Mutating a nanobody against a thioredoxin domain-containing protein

The target is a thioredoxin domain-containing protein from Neoptera: MLRTGFRVVYRAVGTRGYTSAAPEKTVASSSFKVQDSKDFTDRVKNAKVPVIVDFFATWCNPCRLLTPRIEQVVAEKQGKILLAKVDIDENTDLALDYEVGSVPVLMVMKDGKVLEKIIGLQDTDKLRKFVSKHADS

The starting nanobody, numbered sequentially rather than by an antibody scheme: QLQLVESGGGLVQAGGSLRLSCTASGSADLMGWFRQGPGKEREFVAYIEVSDGDTYYADSVKGRFTISRDNAKNTLYLQMNSLKSEDTAVYYCAAYKYGPDYVEFVWGKGTRVTVSS

This is the structural model for those sequences.
């Protein structure tokens, strides 16, 4: 966790054009940040396609490396699977409900159910295999 | 396997003080407090970096709450002064252990603080 002013300072550094500055239009339409539990229900549990849920924290170094990788891989599937990003500090109840005890964690959800999860930083090749398993089936 | 046990919650009058404790069963790199008031979502209260003692506070508690740690006892404290009815909540201890591929964390089960007018 960054020092004084953690969330403000870290959020600014973490958002200096990284996520939305130049991403493909499919990245913008393929991924979203969950605002609260209702948003999670509407956009993840009730989604018409499988959703990868990325539980992260702004102070988590491996999360900063993983998120752009999974964003890229999900965008390659052109809407067949979506990415929901959940900040565990802004959504602690969701993290508790899904028994998240580390970050990052990727969970595949379909029809309101968790199908699979992986813990920790992963290289892009492993992420492609993971995502294709659920997007191409 | 890190476990956290909070204590020190209770009923206190507005303007009063209370000190919460949280004992950890293992090492952590960052520790902190969150709280959840009635009908509200859980919110950040304070963090302390174990290595250098740097502290961070939510704006709503700055100047009234002090986070500290006793390294010998592996115990985290939250000194709460000038309490307000808005401080009524279940207070949760949190601990985080940094790793290269992931960060482990745990929240305690909480201790209830009620501030009466």
């Amino acid at each position: 966790m960054l020092r004084t002013g953690f969330r403000v300072v870290y959020r600014a550094v973490g958002t200096r054009g990284y996520t939305s500055a130049a991403p493909e239009k499919t990245v913008a339409s393929s991924s979203f940040k969950v605002q609260d539990s209702k948003d999670f229900t509407d956009r993840v549990k009730n989604a018409k396609v499988p959703v990868i849920v990325d539980f992260f924290a702004t102070w988590c170094n491996p999360c900063r490396l993983l998120t752009p990788r999974i964003e890229q891989v999900v965008a390659e599937k052109q809407g067949k699977i979506l990415l929901a990003k959940v900040d565990i500090d802004e959504n602690t109840d969701l993290a508790l409900d899904y028994e998240v005890g580390s970050v990052p964690v990727l969970m595949v959800m379909k029809d309101g159910k968790v199908l699979e999860k992986i813990i920790g930083l992963q290289d892009t090749d492993k992420l492609r295999k993971f995502v294709s398993k659920h997007a191409d089936s | 396997q890190l476990q956290l046990v909070e204590s020190g919650g209770g009923l206190v009058q507005a303007g009063g003080s209370l000190r919460l404790s949280c004992t950890a069963s293992g090492s952590a790199d960052l520790m902190g407090w969150f709280r959840q008031g009635p009908g509200k979502e859980r919110e950040f209260v304070a963090y302390i970096e174990v290595s250098d003692g740097d502290t961070y506070y939510a704006d709503s508690v700055k100047g009234r709450f002090t986070i500290s740690r006793d390294n010998a006892k592996n115990t985290l404290y939250l000194q709460m002064n000038s309490l307000k009815s808005e401080d009524t909540a279940v207070y949760y201890c949190a601990a985080y252990k940094y790793g290269p591929d992931y960060v482990e964390f745990v929240w305690g089960k909480g201790t209830r603080v009620t501030v009466s007018s």

All structures and binding effects here come from computation, not experiment.

The first variant combines Y47F and F105T. Binder Y47, just before CDR2, hydrogen-bonds to target D89. Binder F105, in CDR3, lies against target I88 and V100 through V103, and its backbone bonds to that of target G101. The predicted outcome, compared with the starting design, is a loss. F47, lacking the hydroxyl, gives up its bond and touches target F6. T105 keeps the backbone pairing and adds hydrogen bonds to target G101 and S102, but loses most of the packing. Polar bonds may be a poor substitute there, although either mutation could be responsible.

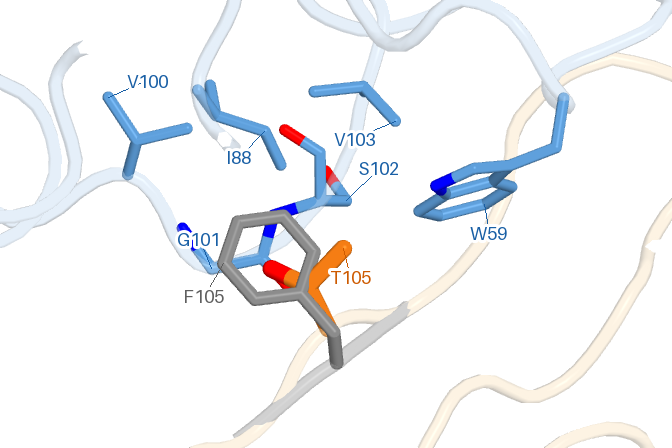
F105T, with the old side chain in gray, the new one in orange, and target W59, I88 and V100 through V103 in blue. Only one of the repeated predictions is pictured each time, with dashes for its possible hydrogen bonds; the text goes by what most predictions agree on, which may be fewer bonds.

Next come L30I and V103S. Binder L30, in CDR1, has no stable contact, while binder V103 rests on target W59 and C60 and pairs backbones with the target's own V103. This variant's predicted affinity decreases. S103 retains the pairing and W59 but loses C60, and I30 reaches target F6. Serine is perhaps too small and polar for this patch, though its effect is not isolated.

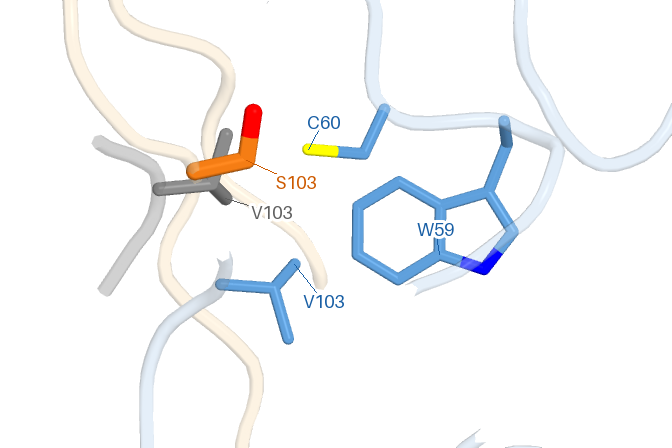
Binder V103S beside target W59, C60 and V103.

D54W and Y56E alter the CDR2 region, where D54 has no lasting partner and Y56 leans on target R3. The modelled interface is plausibly as stable as before. The binder shifts, W54 finds no partner, and E56 only grazes R3, which suggests that contact matters little. The starting design is kept.

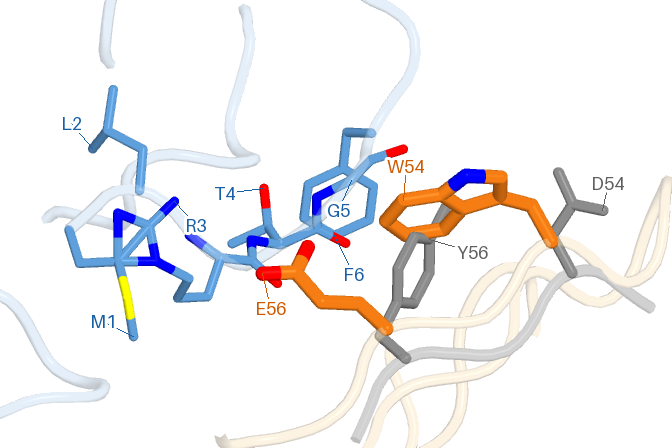
Y56E and D54W with target M1 through F6.

L30P changes the uninvolved CDR1 leucine, and D101K changes a CDR3 residue whose backbone bonds to target L121. Predicted affinity, relative to the starting design, decreases sharply. The binder cannot be placed reliably, so there are no new contacts to read. Proline could distort CDR1, or the charge reversal could unsettle CDR3.

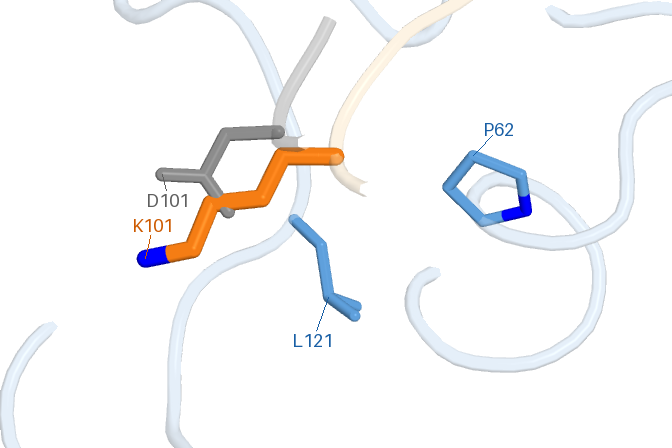
D101K with target P62 and L121.

Y96W enlarges a CDR3 ring that sits against target W59. Predicted binding deteriorates. W96 touches target F6 as well as W59, and binder D54 gains a salt bridge to target R7. However, the binder moves, its Y102 leaving target G120 and its W107 leaving target A95. The larger ring may be accommodated at the expense of the fit elsewhere.

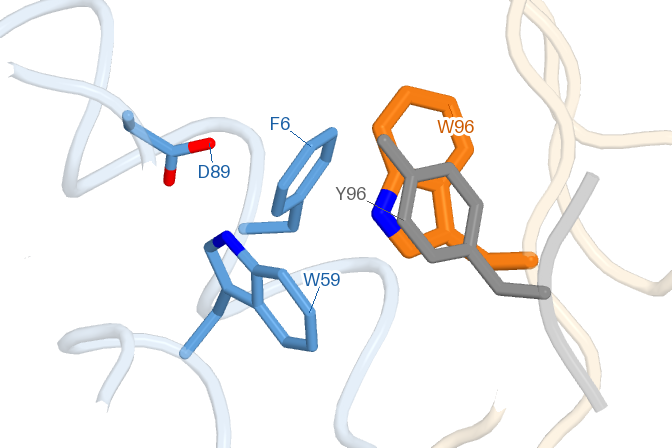
Y96W among target F6, W59 and D89.

E49I replaces a CDR2 residue with no settled contact, and P100R replaces a CDR3 proline that just brushes target P62. Against the starting design, the computed outcome is a wash, and neither is kept. Although the pose shifts, I49 stays unengaged and R100 still only brushes P62, which probably explains the tolerance.

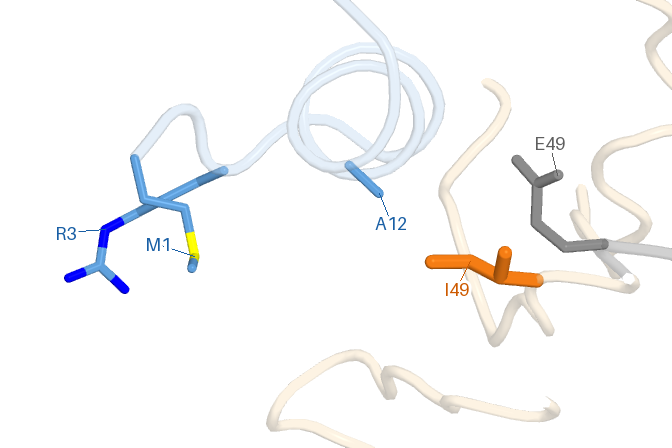
E49I with target M1, R3 and A12.

L30M and F105A pair another change at the free CDR1 leucine with removal of the ring covering target I88 and V100 through V103. The variant's expected affinity falls. M30 reaches target W59, but A105 holds only the backbone bond to target G101. As with threonine, lost nonpolar packing is the likely cost, again with a second mutation clouding the picture.

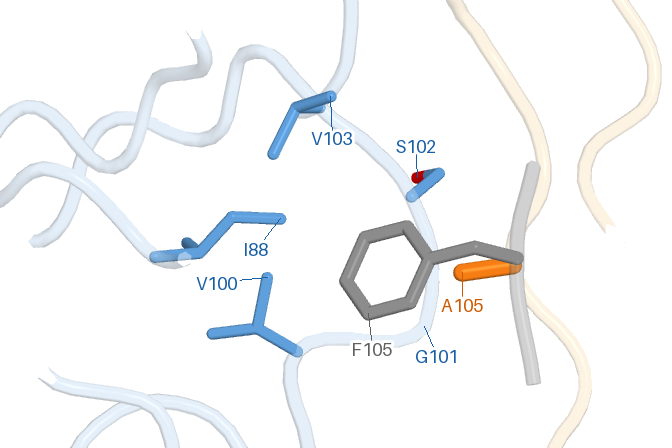
F105A facing target I88 and V100 through V103.

D54L, on its own, removes a CDR2 charge that makes no regular contact. In the prediction, the interface is about as stable as before. L54 does not engage the target either, so this position seems to contribute little. Binder Q36 loses its hydrogen bond to target D93 at no evident cost. The starting design remains the best design so far.

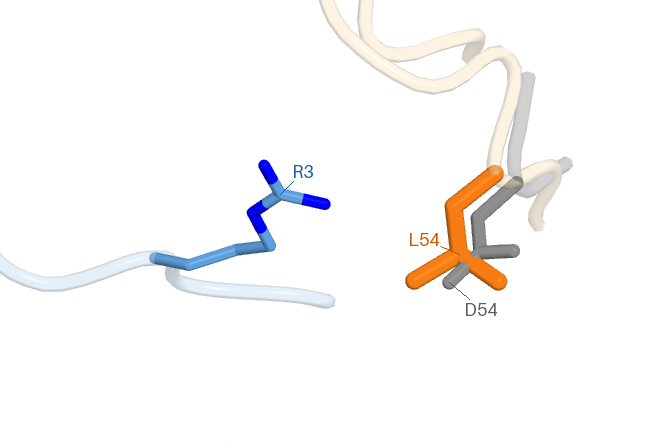
D54L with target R3.

Y47L removes both the ring and the hydroxyl that bonds to target D89. Predicted affinity is maintained relative to the starting design, which stays in place. L47 has no stable contact, and the binder shifts so that its D101 lies against target G120 and L121. The bond to D89 therefore looks dispensable, which points suspicion at F105T in the first variant.

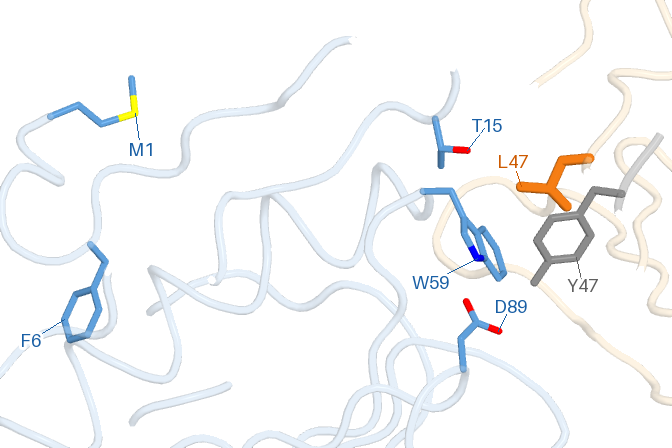
Y47L with target F6, W59 and D89.

F105I puts a branched aliphatic side chain in place of the ring lying on target I88 and V100 through V103. Predicted binding improves greatly, and this becomes the best design so far. I105 keeps the backbone bond to target G101 and fits against target G101, S102 and V103, though no longer I88 or V100. Binder Y98 also picks up target W59. Branching at the beta carbon favors an extended backbone, so isoleucine may support the pairing while still supplying a nonpolar surface. Threonine has the branch but is polar, and alanine has neither branch nor bulk.

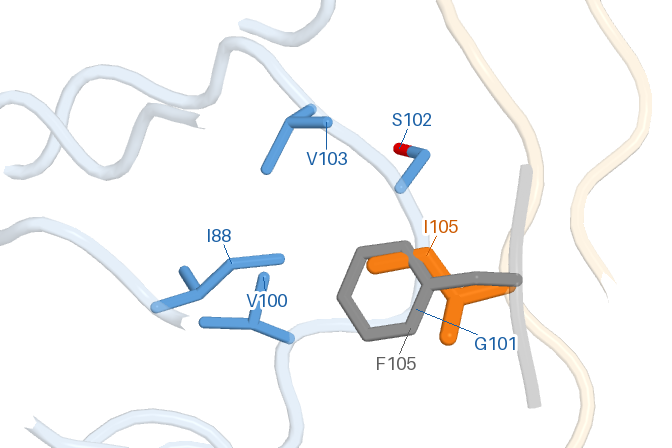
F105I facing target I88 and V100 through V103.

With I105 carried forward, E49R and D52S remove two CDR2 acids, neither in regular contact with the target. The predicted outcome against the best design so far is a large loss. Neither new residue makes a stable contact, so direct interactions do not explain it. The loop's more positive charge or an altered conformation might.

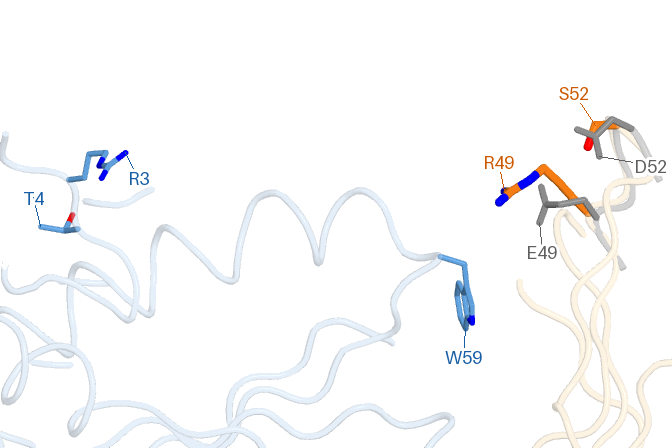
E49R and D52S with target R3, T4 and W59.

D29M replaces a CDR1 aspartate that also has no lasting target partner. This variant's computed affinity drops steeply. M29 remains unengaged, while binder Y98 loses target W59 and binder D101 gains packing with target L121. These small changes hardly account for the result; the aspartate may help shape CDR1.

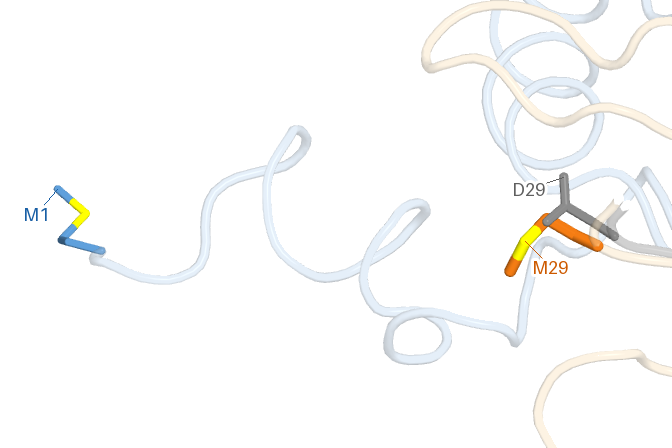
D29M with target M1.

D101P and Y102R change neighbors in CDR3. D101 makes the backbone bond to target L121, and Y102 lies against target S102 and I119. The modelled interface is plausibly far less stable, and no dependable binding arrangement emerges. Proline restricts the backbone and lacks an amide hydrogen, while arginine exchanges an aromatic face for a charge. Either could disrupt this stretch.

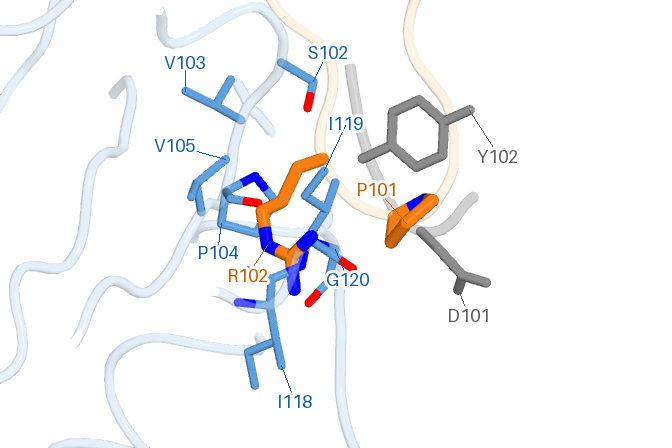
Y102R and D101P laid onto the earlier design's pose, with target S102 through V105 and I118 through G120.

Y102W and I105N alter the ring on target S102 and I119 and the isoleucine on target G101 through V103. Expected affinity decreases greatly from that of the best design so far. Again the binder's placement is too uncertain to interpret. A polar asparagine would fit poorly with the apparent preference at binder position 105, but the bulkier tryptophan may contribute too.

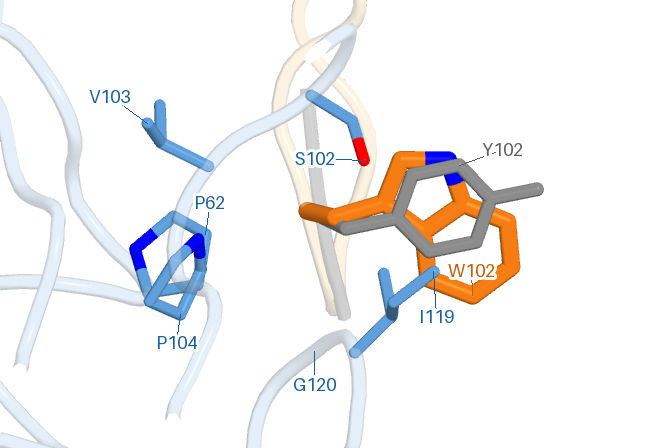
Y102W with target P62, S102 through P104, I119 and G120.

Y56W and V103W introduce two tryptophans. In the best design so far, binder Y56 has no stable contact, and binder V103 sits on target W59 and C60 while pairing with target V103. Predicted binding deteriorates badly. Yet W103 keeps those interactions and adds target P62, W56 reaches target F6 and Y10, and binder R42 forms a salt bridge with target D93. Meanwhile binder L30 and Y98 both leave target W59, and R42 leaves target L96. Crowding around W59 may outweigh the additions, though the two mutations cannot be separated.

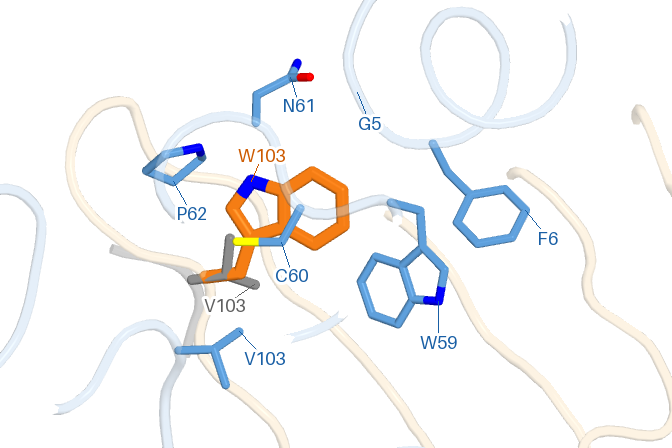
Binder V103W with target W59 through P62 and V103.

E49R now appears alone, reversing the charge of the unengaged CDR2 glutamate. Compared with the best design so far, the computed outcome is a loss, though a smaller one than with D52S alongside. R49 makes no lasting contact, so the contacts offer no explanation. Since removing the acid was tolerated in the E49I variant, the added positive charge may be the trouble, perhaps through repulsion from target R3. D52S probably added a cost of its own.

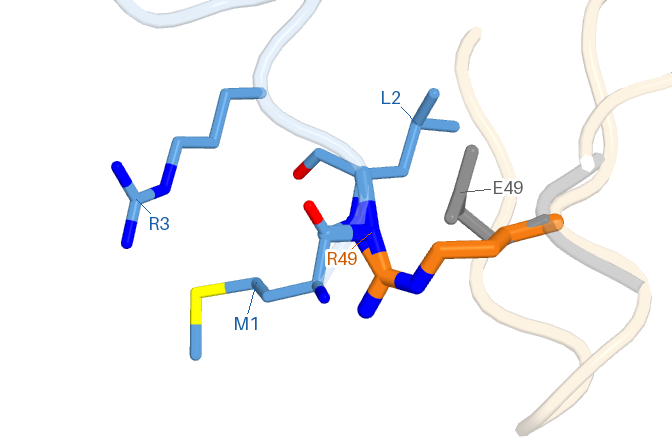
E49R with target M1, L2 and R3.

E49W and G99Y put aromatic rings at that same free glutamate and at a CDR3 glycine that skims target P62. The variant's predicted affinity increases, and both mutations are kept. W49 settles against target W59, whereas Y99 has no stable partner. Binder Y98 gains a hydrogen bond to the backbone of W59, and binder D101 packs against target L121. Aromatic packing by W49 is the simplest explanation, but replacing glycine could also stiffen CDR3 and position Y98, so neither mutation earns sole credit.

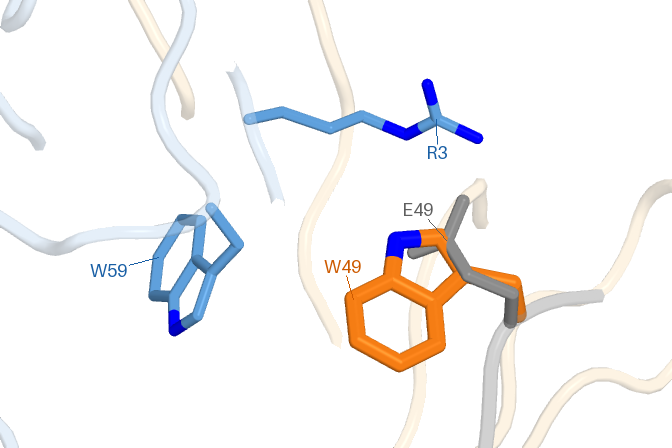
E49W with target R3 and W59.

The best design overall carries E49W, G99Y and F105I, and is predicted to bind far better than the start: QLQLVESGGGLVQAGGSLRLSCTASGSADLMGWFRQGPGKEREFVAYIWVSDGDTYYADSVKGRFTISRDNAKNTLYLQMNSLKSEDTAVYYCAAYKYYPDYVEIVWGKGTRVTVSS

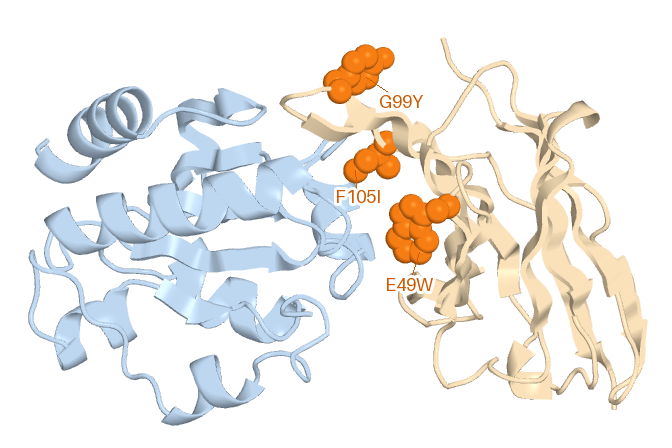
The final complex, with the target in pale blue, the binder in pale orange, and the E49W, G99Y and F105I side chains as orange spheres.

The predictions favor a CDR3 that bonds to the target's loops backbone to backbone: binder D101 to target L121, binder V103 to target V103, and binder I105 to target G101. Compact, branched, nonpolar side chains fare best at binder positions 103 and 105, with isoleucine at 105 the clearest single gain. They also favor a largely aromatic surround for target W59, supplied by binder L30, Y47, W49, Y96, Y98 and V103. Beside it, binder F34, R42 and W107 cover the helical patch around target T92, although these positions were never varied.

Binder positions 47, 54 and 100 appear to tolerate some change. The predictions disfavor tryptophan at 96, arginine at 49 and methionine in place of D29. On the weaker evidence of paired mutations, they also argue against small or polar residues at 103 and 105, tryptophan at 103, proline at 30, and disturbing D52, D101 or Y102. Added contacts with the target's N-terminal segment around F6 never accompany a predicted gain, so the favored course is to preserve the backbone pairing and build around target W59 without crowding it.